# Nanobody variants against a YolD-like protein

The target was a YolD-like protein from Bacilli, or possibly one domain of it. The binding site lay mostly along a helix of mixed acidic and hydrophobic residues, with contributions from a nearby strand, loops and a second helical segment.

Target sequence: MRIRDRGKLKFMPAHFMPEHRALLRELARDALRQPKPLLDEYEILEMENRICYAMEYTYQVKITKWDDGFSYEEKGHVHFLDPIRKEVRMVTGDGSAIAIKFADIIAVEVVE

Starting nanobody (VHH): EVQLVESGGGLVQPGGSLTLSCAASGFTFRYSFMAWYRQAPGKKRELVAGIDNGGYTHYDDSVKGRFTISRDNAKNSVYLQMNSLRAEDTAVYYCARLSFLSADGYALVWGQGTLVTVSS

Predicted starting complex, target first:
Amino acid sequence: MRIRDRGKLKFMPAHFMPEHRALLRELARDALRQPKPLLDEYEILEMENRICYAMEYTYQVKITKWDDGFSYEEKGHVHFLDPIRKEVRMVTGDGSAIAIKFADIIAVEVVE
Amino acid sequence: EVQLVESGGGLVQPGGSLTLSCAASGFTFRYSFMAWYRQAPGKKRELVAGIDNGGYTHYDDSVKGRFTISRDNAKNSVYLQMNSLRAEDTAVYYCARLSFLSADGYALVWGQGTLVTVSS
């Protein structure tokens, strides 16, 4: 909560304060961001078909998710579509349970 | 070929009941999200009821307590039981497959519609 009281009325260079370092780090990360891919209706239909098909036949999927300017891949089995939390729930190859928001999915591939 | 085929529409008196059916083919129905919409003459198409892959339901406020959406995954079918029908329920009713990935609830597939007329 409290910024450390230095007991002096002096100007500090902005880049020495914690909140300014966090701002500079965020600005540097902003420079690397890409615009989120725009998905048309056909692409959405194909992704949904792949998810549902893989669930029916117990195939793995590789889901590419979008997170704040970057894409990440997750591979595993989808076992539940949660319309309340709006997320796909899957188990990865190492047994981990993860959730991916519907809105963050930008690509789906059925594996094998 | 992806198809949704509605049936069960007709003429009914106020206070009466109808059951609409929608037969789906050409896609993996079991995990899809399904809905009923309706469109009265001169009005925009509106959501009536939706059902997700787990059987959770959503209803427009105008039909809560009167209409029930259900699904039968073995028959690739979704149903709308309409009770206590009113004149304002008169519309063409459409079955739809909803996108679960789209933020705006976009319908991926529409049926041809079935007419429901509520008239004394």

Every structure and binding effect here was computed, not measured. Residues are numbered sequentially along each chain, without an antibody scheme.

## CDR2 and CDR3 on the helix and strand

Step 1 combined p.Asn53Tyr in CDR2 with p.Leu108Lys in CDR3. The binder's Asn53 had rested against target Leu81, and its Leu108 against target Leu45. The pair came out behind the starting design in the prediction. No reliable pose emerged, so contacts could not explain the result.

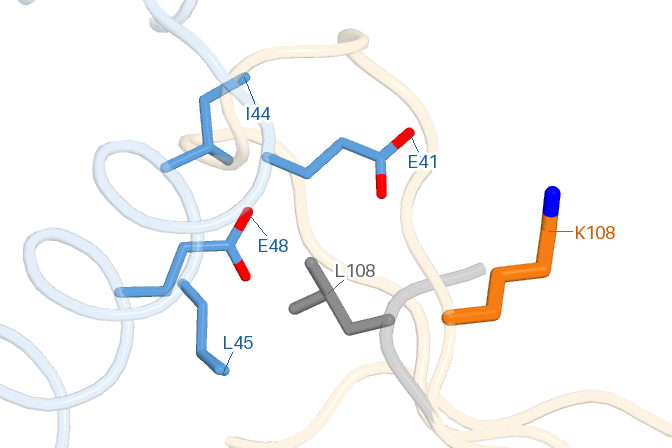
The p.Leu108Lys variant is laid onto the earlier pose, with the old side chain gray, the new one orange, and target Glu41, Ile44, Leu45 and Glu48 blue. Throughout, dashed lines are the polar contacts of just the one model drawn; the description keeps to bonds found in a majority of the models.

Step 2, p.Ser99Tyr, replaced a CDR3 serine that hydrogen-bonded to target Glu48. Predicted affinity fell. This variant also could not be placed with confidence, though a ring may simply have been too large for the serine's spot.

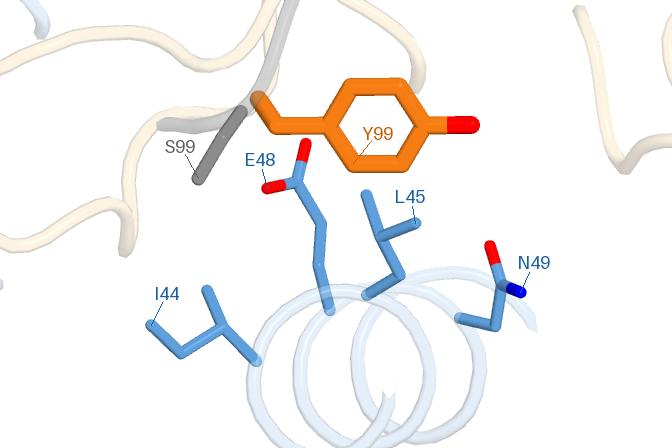
Binder p.Ser99Tyr is shown with target Ile44, Leu45, Glu48 and Asn49.

Step 3 paired p.Asn53Gln, at the contact with target Leu81, with p.Phe100Tyr in CDR3. Phe100 had lain among target Glu48, Ile51, Cys52, Leu81 and Phe102. The calculation rated the variant about even with the start, which remained the incumbent (the best design so far). Gln53 added a hydrogen bond to the Leu81 backbone, while Tyr100 lost Ile51 and Cys52, and binder Leu101 also lost Ile51. A polar gain may have offset poorer packing.

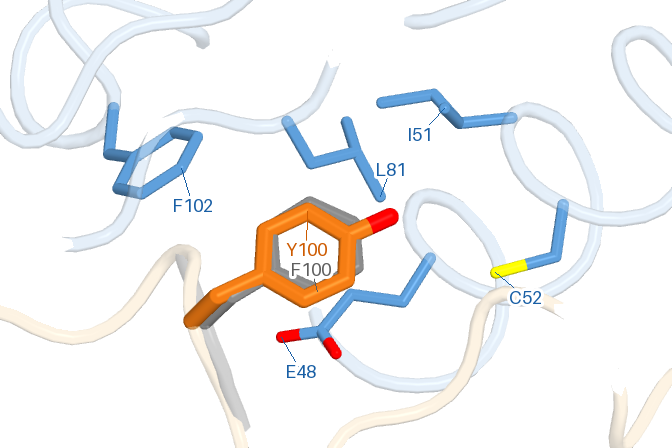
Binder p.Phe100Tyr is shown among target Glu48, Ile51, Cys52, Leu81 and Phe102.

## CDR1 and the hydrophobic pocket

Step 4 made p.Thr28Ile in CDR1, where threonine had touched target Cys52 and Glu56. Predicted affinity rose, and this variant became the incumbent. Ile28 kept both neighbours, and binder Arg30 gained a salt bridge to Glu56, although binder Asn53 left target Leu81. Isoleucine retains threonine's branched shape without the hydroxyl, which probably suited the cysteine and the glutamate's nonpolar stem.

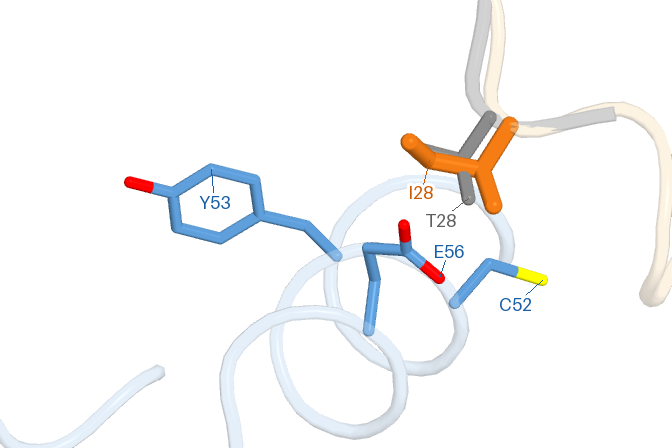
Binder p.Thr28Ile appears beside target Cys52, Tyr53 and Glu56.

Step 5, p.Leu101Phe, altered a CDR3 leucine seated in a pocket of target Met47, Glu48, Ile51 and Phe102. The calculation disfavored it. The ring kept those contacts and the backbone hydrogen bond to Glu48, and also reached target Ile44 and Ile105. No lost contact accounted for the outcome, but the rigid ring may have crowded the pocket.

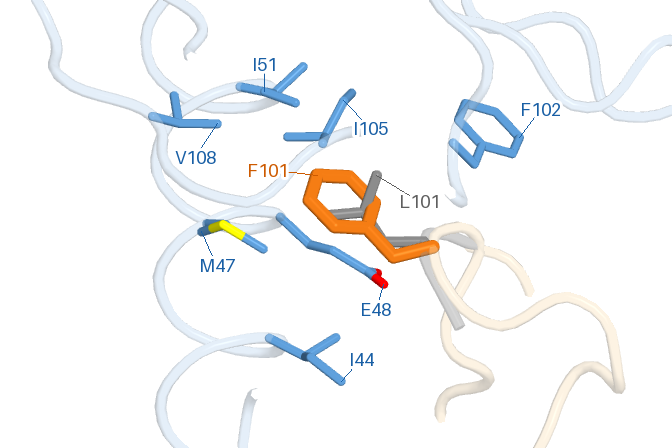
Target Ile44, Met47, Glu48, Ile51, Phe102 and Ile105 surround binder p.Leu101Phe.

Step 6 brought p.Arg30Tyr and p.Tyr31Phe to CDR1. Arg30 had paired with target Glu56, while Tyr31 covered target Cys52, Met55 and Glu56. Predicted affinity was lower than the incumbent's. Phe31 packed against the same residues, but Tyr30 found no lasting partner. The missing salt bridge was the likelier cause, though neither mutation was tested alone.

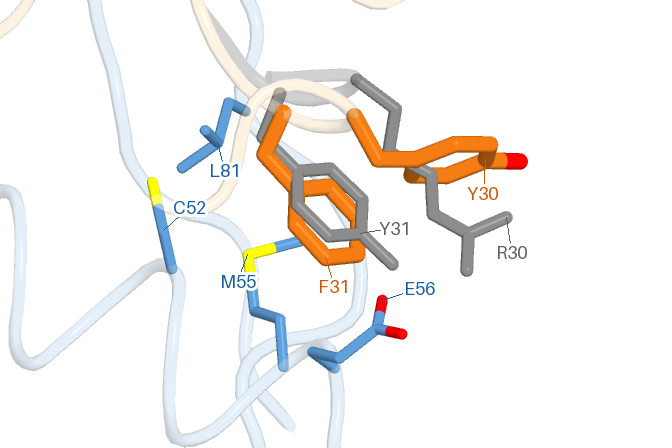
Binder p.Tyr31Phe and p.Arg30Tyr are drawn with target Cys52, Met55, Glu56 and Leu81.

## CDR3 around target Glu48

Step 7 joined p.Ser99Tyr to p.Leu108Val, changing the residues that had hydrogen-bonded to target Glu48 and leaned on target Leu45, respectively. By the model, this variant was less likely to bind. The nanobody shifted, with Tyr99 lying against target Ile44, Leu45 and Glu48 and Val108 making no stable contact. Binder Arg97 gained a salt bridge to Glu48, but binder Tyr106 lost target Glu41. As in step 2, bulk at position 99 may have disturbed the loop's seating.

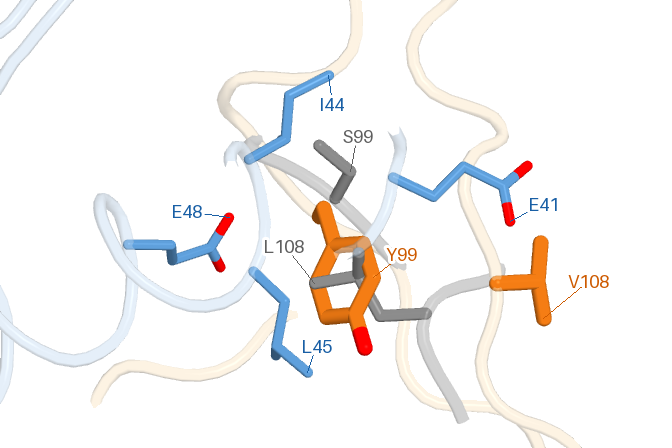
Binder p.Ser99Tyr and p.Leu108Val are shown with target Glu41, Ile44, Leu45 and Glu48.

Step 8 tried p.Arg97Trp with p.Leu101Lys. Arg97 had hydrogen-bonded to target Asn49, and Leu101 had occupied the pocket. The variant came out behind in the prediction. Trp97 traded its hydrogen bond for packing against target Leu45. Lys101 lost target Ile51 but bonded to the backbone of target Ala103 and Ile105. Elsewhere, binder Tyr106 gained a hydrogen bond to target Glu41, and binder Phe100 lost target Cys52. The new bonds perhaps failed to repay the loss of the arginine and the cost of a charge in oily surroundings.

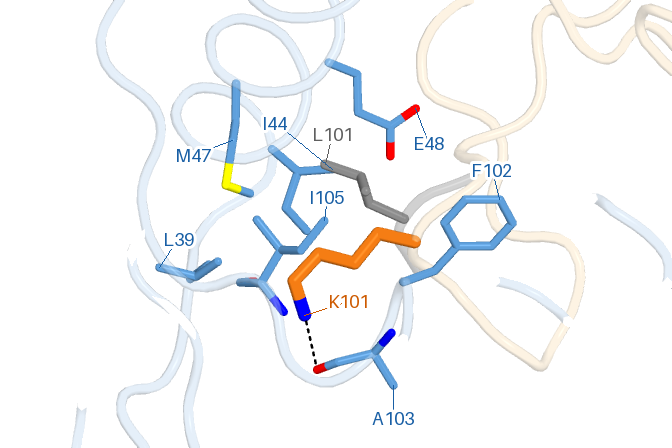
Binder p.Leu101Lys appears with target Met47, Glu48, Phe102, Ala103 and Ile105.

## The Cys52 patch and the pocket

Step 9, p.Ile28Arg, replaced the isoleucine lying against target Cys52 and Glu56. Predicted affinity fell sharply, and there was no trustworthy pose to inspect. Despite the acidic neighbour, a long, charged side chain seemed a poor substitute for a compact nonpolar one.

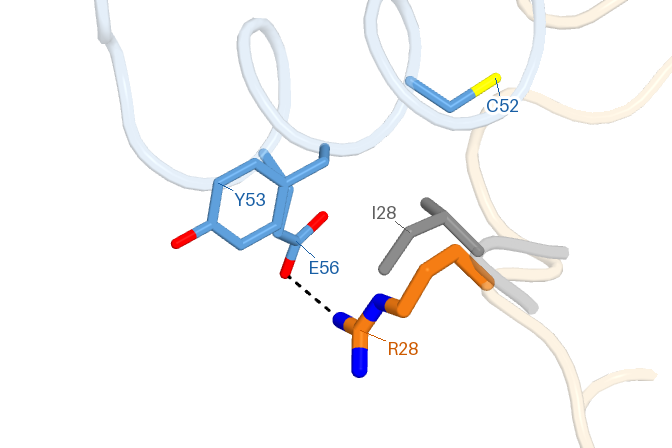
Binder p.Ile28Arg is drawn near target Cys52, Tyr53 and Glu56.

Step 10 combined p.Ser32Asn, at a CDR1 position with no persistent target contact, and p.Leu101Ile in the pocket. The calculation favored the pair, and both were carried forward. Asn32 only grazed target Glu48 and Cys52. Ile101 exchanged target Ile51 and Phe102 for Ile44 and Ile105, keeping Met47 and Glu48. Binder Tyr31 gained a hydrogen bond to target Glu56, binder Arg97 a salt bridge to Glu48, and binder Leu108 a contact with target Glu41. The benefit may have come from this wider settling, which could not be assigned to either mutation.

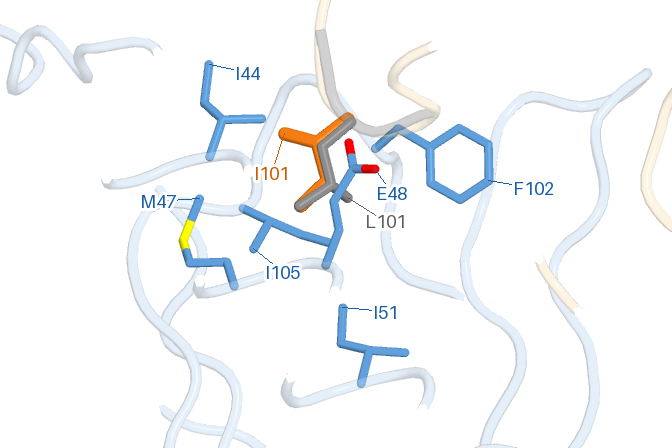
Binder p.Leu101Ile is shown among target Ile44, Met47, Glu48, Ile51, Phe102 and Ile105.

Step 11 put p.Ile28His at the contact with target Cys52 and Glu56. It came out far behind the new incumbent in the prediction. His28 kept Cys52 but lay against target Tyr53 and Tyr57 instead of Glu56, and binder Arg30 and Tyr31 lost their polar bonds to that glutamate. This suggested that Ile28 helped hold the rest of CDR1 in place.

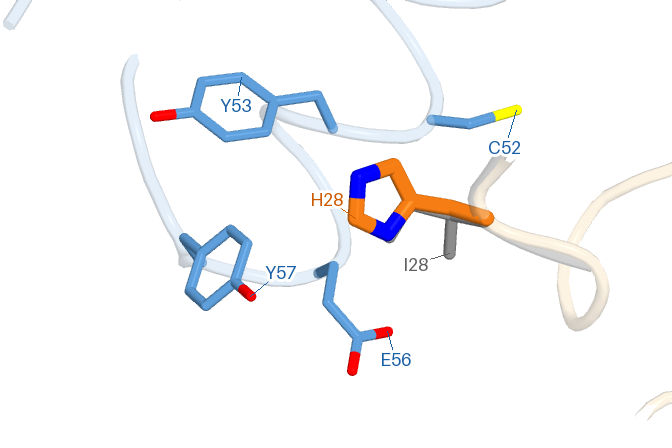
Binder p.His28 from p.Ile28His appears with target Cys52, Tyr53, Glu56 and Tyr57.

Step 12 was p.Ile101Trp. The isoleucine had touched target Ile44, Met47, Glu48 and Ile105, with its backbone hydrogen-bonded to Glu48. Predicted affinity was much lower. Tryptophan reached more of the pocket and bonded to the backbone of target Phe102 and Ile105, but the Glu48 bond disappeared and binder Phe100 lost target Ile51. The large ring probably fitted only by displacing its own loop.

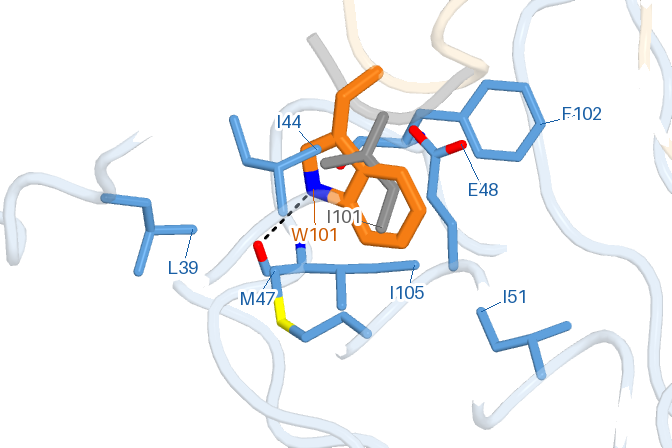
Target Ile44, Met47, Glu48, Ile51, Phe102 and Ile105 frame binder p.Ile101Trp.

## The helix's glutamates and their neighbours

Step 13 made p.Arg97Phe and p.Asp104Glu in CDR3. Arg97 had held target Glu48 by a salt bridge and Asn49 by a hydrogen bond, whereas Asp104 had no regular partner. The calculation strongly disfavored the pair. Phe97 merely rested on target Leu45 and Glu104 stayed unengaged, so losing the arginine's polar bonds was the more plausible cause.

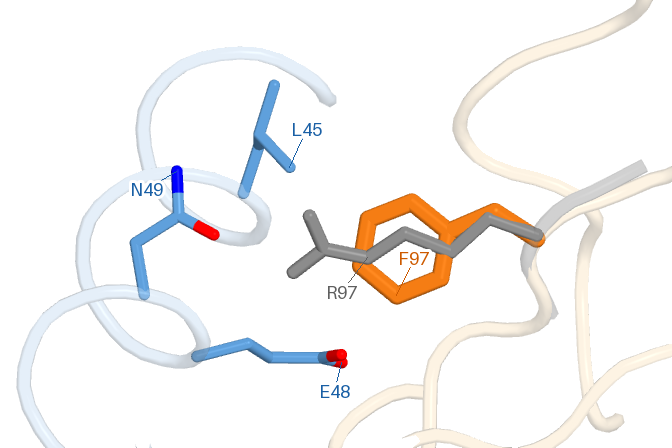
Binder p.Arg97Phe is shown beside target Leu45, Glu48 and Asn49.

Step 14 coupled p.Asn32Val with p.Phe100Arg. Asn32 had brushed target Glu48 and Cys52, while Phe100 sat in the largely hydrophobic patch around target Ile51, Leu81 and Phe102. The model made binding far less likely and gave no dependable pose. Burying a charge in that patch was a reasonable suspect, though Val32 may have contributed.

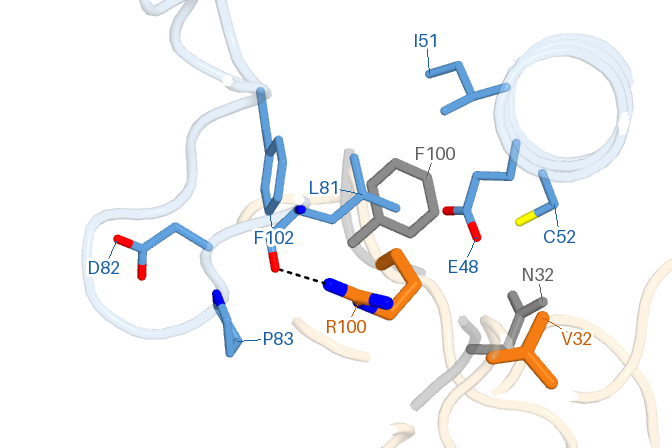
Binder p.Phe100Arg and p.Asn32Val are drawn with target Glu48, Ile51, Cys52, Leu81 and Phe102.

Step 15 combined p.Ile101Leu, in the pocket by target Ile44 and Met47, with p.Tyr106Arg, where the CDR3 tyrosine had lain against target Glu41. Predicted affinity rose greatly, making this the incumbent. Leu101 gave up Ile44, regained target Ile51 and Phe102, and kept Ile105. Arg106 formed a salt bridge with Glu41. Charge pairing and a well-filled pocket could both have helped, and their shares were not separated.

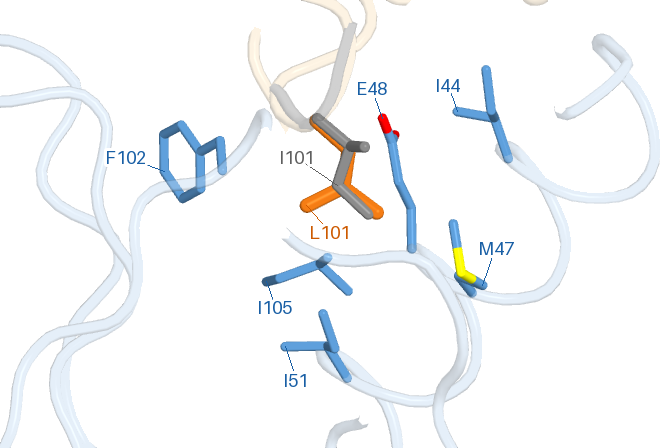
Binder p.Ile101Leu appears among target Ile44, Met47, Glu48, Ile51, Phe102 and Ile105.

Step 16 paired p.Tyr31His with p.Arg97Asn. Tyr31 had covered target Cys52, Met55 and Glu56, and Arg97 had bonded to target Glu48 and Asn49. The prediction put this variant far behind. His31 preserved the tyrosine's contacts, including the Glu56 hydrogen bond, but Asn97 only skimmed target Leu45. Binder Val109 picked up Leu45, while binder Asn53 lost a hydrogen bond to the backbone of target Leu81. Short, neutral asparagine probably could not stand in for arginine.

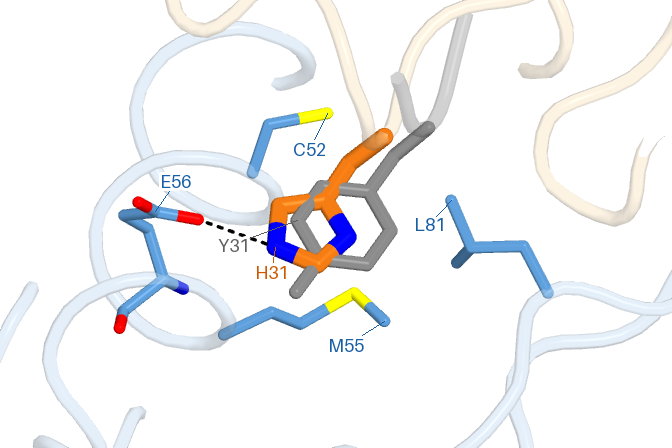
Binder p.Tyr31His is shown with target Cys52, Met55, Glu56 and Leu81.

## The whole interface

The best design overall came from step 15, with far higher predicted affinity than the start and a confidently modelled interface. Its net mutations were p.Thr28Ile, p.Ser32Asn and p.Tyr106Arg.

Final sequence: EVQLVESGGGLVQPGGSLTLSCAASGFIFRYNFMAWYRQAPGKKRELVAGIDNGGYTHYDDSVKGRFTISRDNAKNSVYLQMNSLRAEDTAVYYCARLSFLSADGRALVWGQGTLVTVSS

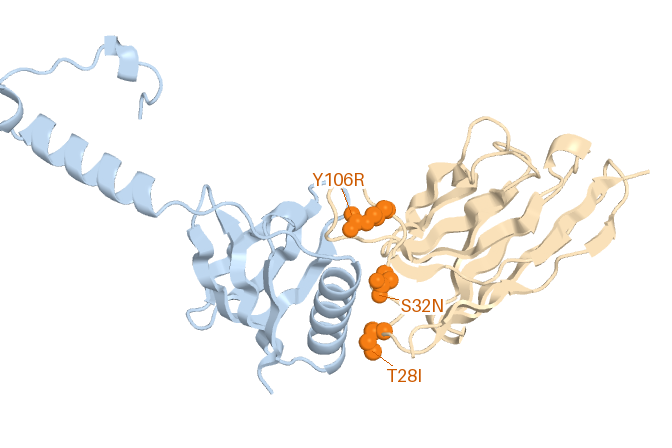
The final complex has the target in pale blue and the binder in pale orange, with side chains that differ from the start as orange spheres.

The predictions favored a hydrophobic centre of moderate bulk: binder Phe100 against target Ile51, Leu81 and Phe102, and leucine or isoleucine at binder position 101. In CDR1 they favored compact, nonpolar Ile28 beside target Cys52.

Around that centre, the favored design gave the helix's contacted glutamates polar partners. Binder Arg106 met target Glu41, and binder Arg30 and Tyr31 met target Glu56. Binder Arg97, Ser99 and the backbone of positions 100 and 101 converged on target Glu48.

On the binder, the calculations argued against arginine or histidine at 28, tyrosine at 99 and aromatic rings at 101, even when those rings added contacts. With less certainty, because the mutations came in pairs, they also disfavored replacing Arg30 or Arg97 and placing positive charge at the hydrophobic positions 100, 101 and 108.